# Mutating a minibinder against a putative Leptospira toxin

The binder covered a mixed surface on its target, the putative toxin component of a toxin-antitoxin system from Leptospira yanagawae. The site combined a helix bearing basic and hydrophobic side chains with a neighbouring strand and loops that carried acidic ones.

Target sequence: MITTESKDFRSMIPIITERWIQETNPIRIYLFGSSTQVKESSTVPNDLDFLLVYDTIPNNRDLRIRLHSLIADLGVPVDCFVVENSKIKNEIFSANDIVGSALNTGILIYESK

Starting binder, 71 residues in three helices: SAEEALRRAQRVWQRLISFLVNLPNFSPEEVRRFKRELREAIRELERVDSPQVQAFARVLRRKLRYYLEGN

All structures were predictions, and every binding outcome was computed from them rather than measured.

In the starting model, binder helix 1 lay along target Ile65, His68, Ser69 and Ala72. Binder helix 3 crossed target Gly75 and Pro77 and formed salt bridges with target Asp47 and Asp79. A script made each mutant from the best design so far, called the parent sequence.

## 1. F56L+Y67F

Relative to the parent sequence, F56L+Y67F greatly weakened the predicted association. Binder Phe56 had rested on target Gly75 and Pro77, while binder Tyr67 had lain against target Arg61 and hydrogen-bonded to target Arg64. The mutant could not be placed reliably, so losing either the ring or the hydroxyl may have mattered.

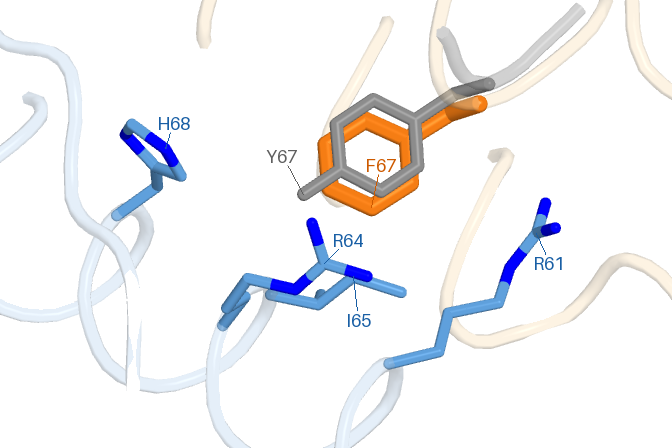
Y67F beside target Arg61 and Arg64, with the old side chain gray, the new one orange and target residues blue. In every panel, a dashed line is a polar contact in that particular model; the text follows the consensus of the predictions, so the two can differ.

## 2. Q10S+Q52R

Grafting Q10S+Q52R onto the parent sequence loosened its modelled grip. Binder Gln10 had touched target Gly75, and binder Gln52 target Phe9. No dependable pose emerged, but serine may have been too short, or arginine too bulky.

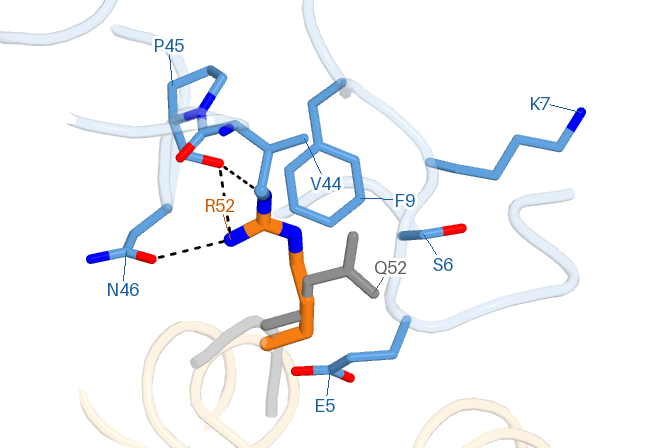
Q52R near target Lys7, Phe9 and Asn46.

## 3. Y66D+Y67F

The Y66D+Y67F mutant was predicted to bind far more tightly and became the parent sequence. Binder Phe67 gave up the hydrogen bond to target Arg64 but nestled among target Arg61, Arg64, Ile65 and His68, its backbone hydrogen-bonding to that Arg61. Binder Asp66 grazed target Arg61, whereas tyrosine had made no lasting contact, and binder Ile17 gained target Ala72.

Removing the hydroxyl may have let the ring settle, and aspartate may have suited the basic surroundings, although neither mutation was isolated. Since mutant 1 also carried Y67F, F56L became the likelier cause of that loss.

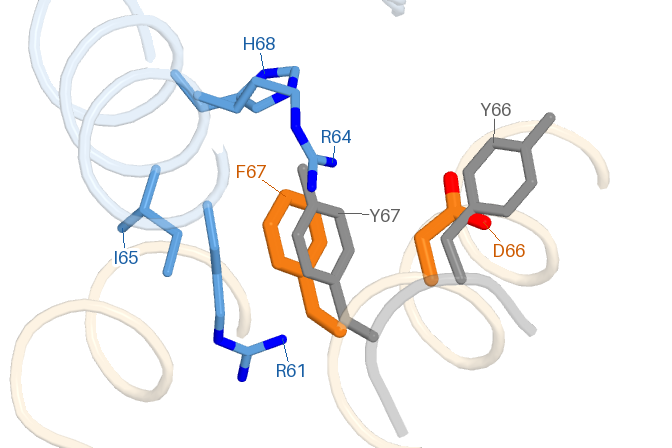
Y66D+Y67F with target Arg61, Arg64, Ile65 and His68.

## 4. D66Q+F67Q

Predicted binding deteriorated sharply after D66Q+F67Q. The binder lost both the charge near target Arg61 and the ring against the target helix, and its placement became uncertain. Flexible, neutral glutamines probably could not reproduce that combination.

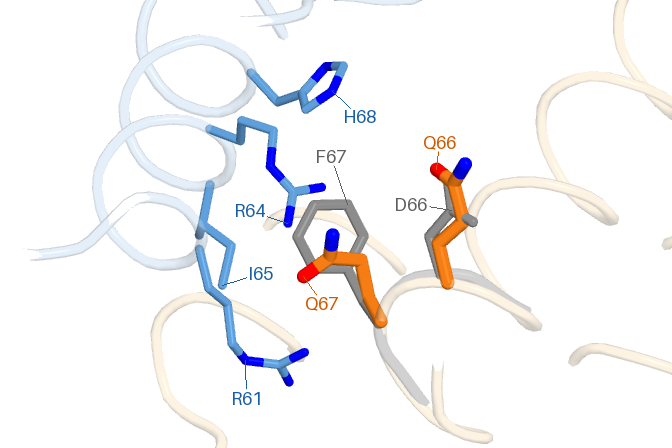
D66Q+F67Q laid onto the parent's pose, with target Arg61, Arg64, Ile65 and His68.

## 5. F56Y+R58P

Compared with the parent sequence, F56Y+R58P severely weakened the computed association, leaving no trustworthy pose. Tyrosine added a hydroxyl to the ring that had covered target Gly75 and Pro77. Binder Arg58 had made no stable contact, but proline in its place could have distorted helix 3.

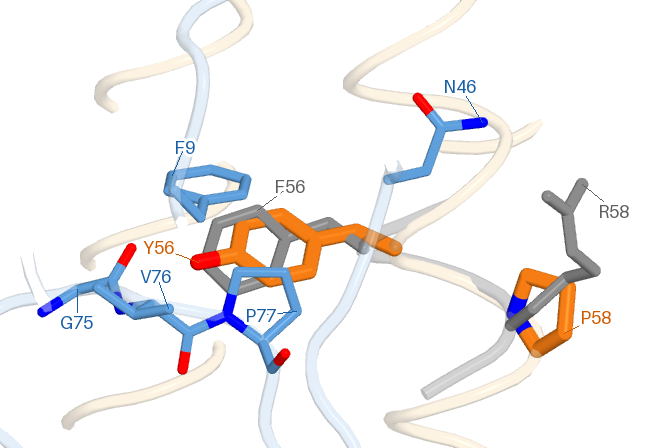
F56Y+R58P overlaid on the parent's pose, near target Asn46, Gly75 and Pro77.

## 6. W13F+R62K

Introducing W13F+R62K greatly loosened the predicted grip. Binder Trp13 had leaned on target His68 and Pro77, and binder Arg62 had bridged target Asp47 and Asp79. The mutant's contacts were unresolved. Lysine may have spanned two carboxylates less well than arginine's broad guanidinium group, or the smaller ring may have fitted poorly.

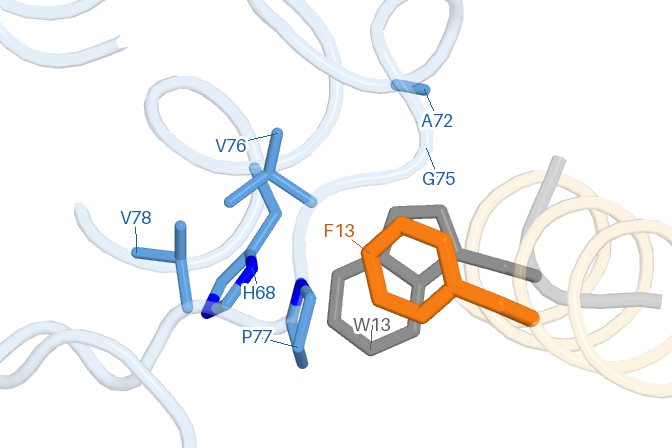
W13F among target His68, Ala72 and Pro77.

## 7. Q14K+L20D

The Q14K+L20D mutant was expected to bind far less tightly than the parent sequence. Binder Gln14 had hydrogen-bonded to the backbone of target Ala72, and binder Leu20 had covered target Ile65. No reliable pose showed what replaced these contacts, but putting a carboxylate against isoleucine was plausibly costly.

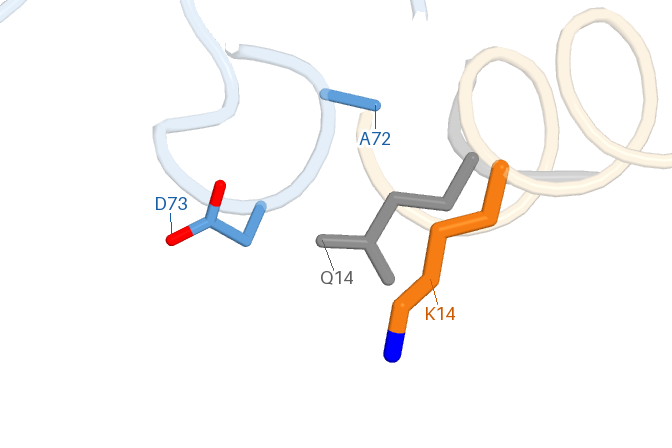
Q14K laid onto the parent's pose, beside target Ala72 and Asp73.

## 8. W13Q+N71Q

Modelled binding improved after W13Q+N71Q, and both mutations joined the parent sequence. Binder Gln13 exchanged tryptophan's packing against target His68 and Pro77 for a hydrogen bond to the backbone of target Val76. Binder Gln71 newly brushed target Arg61, while binder Lys63 lost its hydrogen bond to target His68. A slim amide may have matched the target loop's backbone better than a large ring, though the two mutations were not separated.

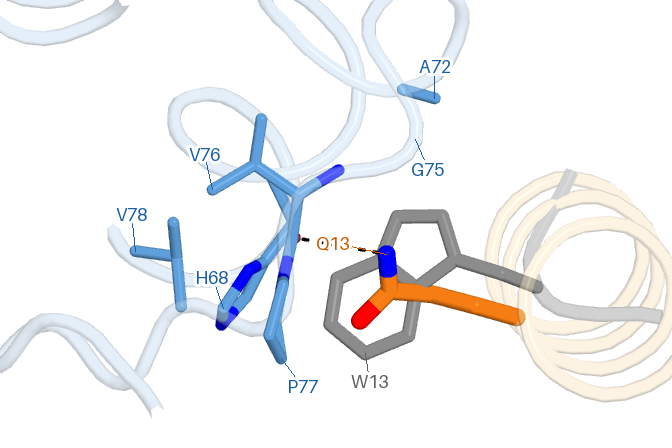
W13Q with target His68, Val76 and Pro77.

## 9. Q14A+S18N

Q14A+S18N did not appreciably alter the predicted association, and the parent sequence was kept. Binder Ala14 lost the hydrogen bond to target Ala72, and binder position 18 had no persistent contact before or after. That bond therefore seemed dispensable here, pointing toward L20D as the main problem in mutant 7.

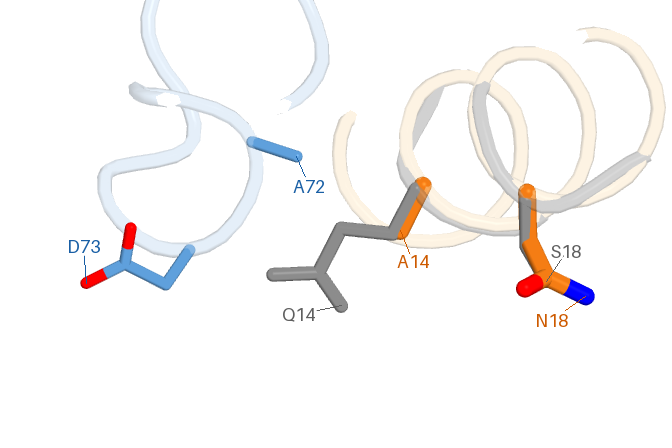
Q14A+S18N with target Ala72 and Asp73.

## 10. Q10W+Q52A

Adding Q10W+Q52A to the parent sequence loosened its computed grip considerably. Binder Gln10 and Gln52 had hydrogen-bonded to the backbones of target Gly75 and Lys7, respectively. Tryptophan instead lay against target Asp73 and Gly75, alanine only skimmed target Phe9, and binder Gln14 lost its backbone partner too. New contacts from binder Phe56 to target Val76 and binder Arg62 to target Asp49 apparently did not compensate.

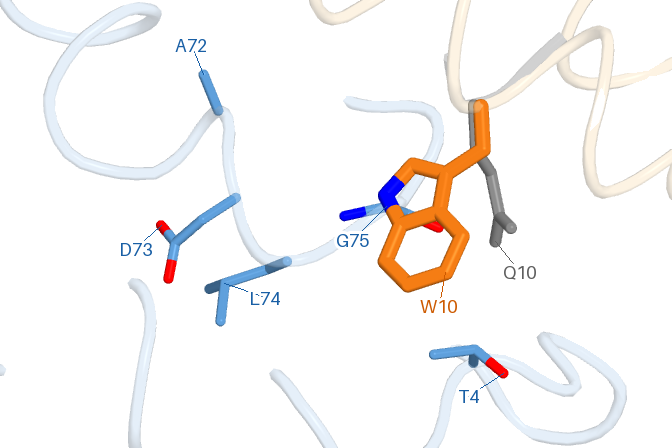
Q10W beside target Asp73, Leu74 and Gly75.

## 11. A2L+F56H

The A2L+F56H mutant was modelled as binding much less tightly, with no well-defined pose. Binder Ala2 had made no regular contact, whereas binder Phe56 had covered target Gly75 and Pro77. The smaller, more polar histidine was thus the stronger suspect.

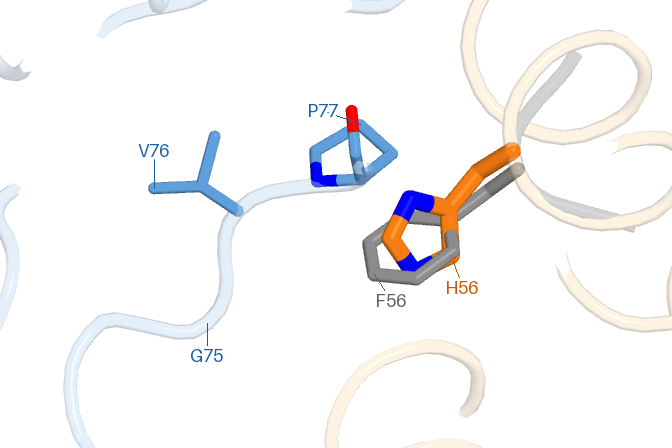
F56H superimposed on the parent's pose, with target Gly75, Val76 and Pro77.

## 12. Q14A+F56H

Expected binding fell steeply after Q14A+F56H, and the binder again could not be positioned with confidence. Losing the bond to target Ala72 had been tolerated in mutant 9, which suggested that histidine was a poor substitute for phenylalanine over target Pro77.

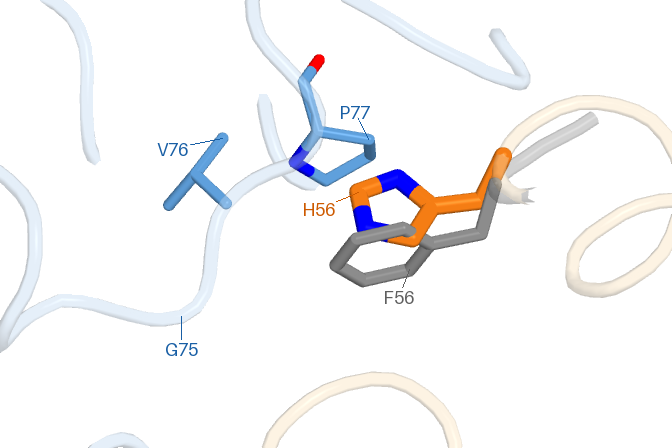
F56H laid onto the parent's pose, near target Gly75, Val76 and Pro77.

## 13. A2L+K63L

Relative to the parent sequence, A2L+K63L left the predicted association about the same and was not carried forward. Binder Leu63 still touched target His68 but lacked lysine's hydrogen bond to the backbone of target Val78. Binder Leu2 reached target Glu5 and Ser6, bonding to the former through its own backbone.

Binder Gln10 switched its backbone partner from target Gly75 to Asp73, and binder Gln13 and Gln14 lost their hydrogen bonds. New packing, including binder Leu6 on target Phe9, may have offset the losses.

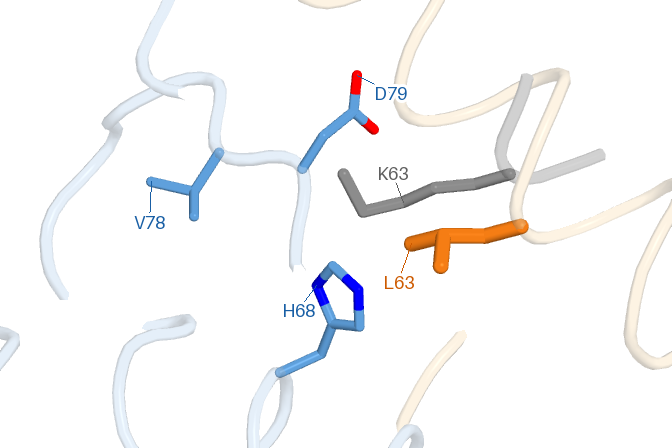
K63L with target His68, Val78 and Asp79.

## 14. V21I+V59S

Grafting V21I+V59S onto the parent sequence loosened its predicted grip. Binder position 21 only grazed target Ile65 and Ser69 with either residue. Binder Ser59 kept valine's contact with target Pro77 but lost target Asp47, while binder Phe56 gained target Val76. Reduced packing by the small, polar serine was the likelier explanation.

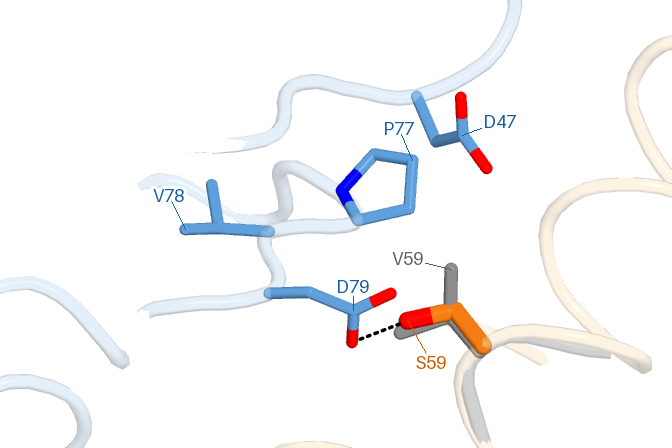
V59S beside target Asp47 and Pro77.

## 15. Q13W+Q14M

The Q13W+Q14M mutant was computed to bind far less tightly than the parent sequence. The restored tryptophan lay on target His68 and Ala72, and methionine lightly touched target Ala72 and Asp73. Binder Lys63 regained its hydrogen bond to target His68, but those to the backbones of target Val76 and Ala72 disappeared. Mutant 13 had lost the same bonds without penalty, so their absence alone did not explain the drop.

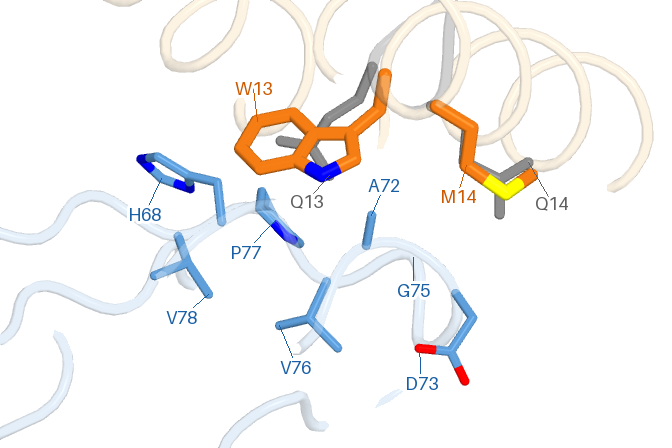
Q13W+Q14M with target His68, Ala72, Asp73 and Val76.

## 16. L20K+A55S

Predicted binding deteriorated greatly after L20K+A55S, and no convincing pose remained. Binder Leu20 had sat against target Ile65, and binder Ala55 against target Asn46. As in mutant 7, a charge facing isoleucine was a plausible cause, though serine may have contributed.

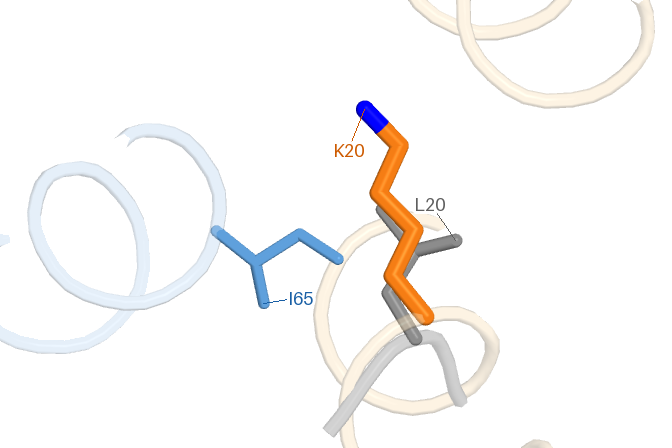
L20K overlaid on the parent's pose, beside target Ile65.

## 17. R32E+F56H

Compared with the parent sequence, R32E+F56H drastically weakened the modelled association and left the docking uncertain. Binder Arg32, on helix 2, had not steadily engaged the target. Disrupted packing over target Gly75 and Pro77 was the simplest reading, since F56H had fared badly with three different partners.

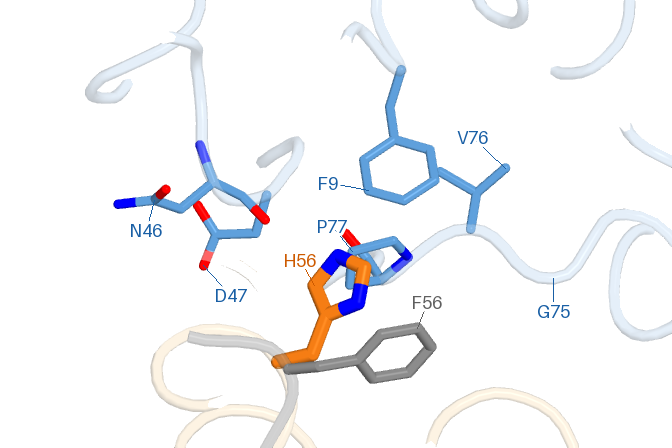
F56H laid onto the parent's pose, with target Phe9, Asn46, Gly75 and Pro77.

## The resulting design

The best design was mutant 8, which differed from the start by W13Q+Y66D+Y67F+N71Q. It was predicted to bind far more tightly than the starting binder, and its interface was modelled with confidence.

Final sequence: SAEEALRRAQRVQQRLISFLVNLPNFSPEEVRRFKRELREAIRELERVDSPQVQAFARVLRRKLRDFLEGQ

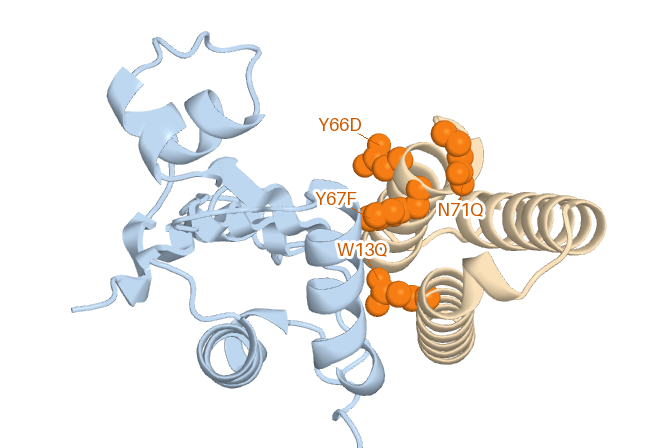
The final complex, with the target pale blue, the binder pale orange and side chains that differ from the start as orange spheres.

## What the predictions favored

On binder helix 3, the predictions favored phenylalanine at position 56, over target Gly75 and Pro77, and at position 67, against the target helix and accompanied by binder Asp66. Between them, binder Val59 supplied compact packing and binder Arg62 paired with target Asp47 and Asp79.

On binder helix 1, the preferred design kept hydrophobic Ile17 and Leu20 against the target helix. Glutamines at binder positions 10 and 13, and at 52 on helix 3, hydrogen-bonded to the backbone of target loops. Binder Gln14 and Lys63 appeared more replaceable.

Because all mutations came in pairs, these preferences remained inferences. The predictions argued against replacing binder Phe56, putting a charge at binder position 20 or polar residues at 59 and 67, exchanging the loop-binding glutamines for bulky aromatics, and introducing proline into helix 3.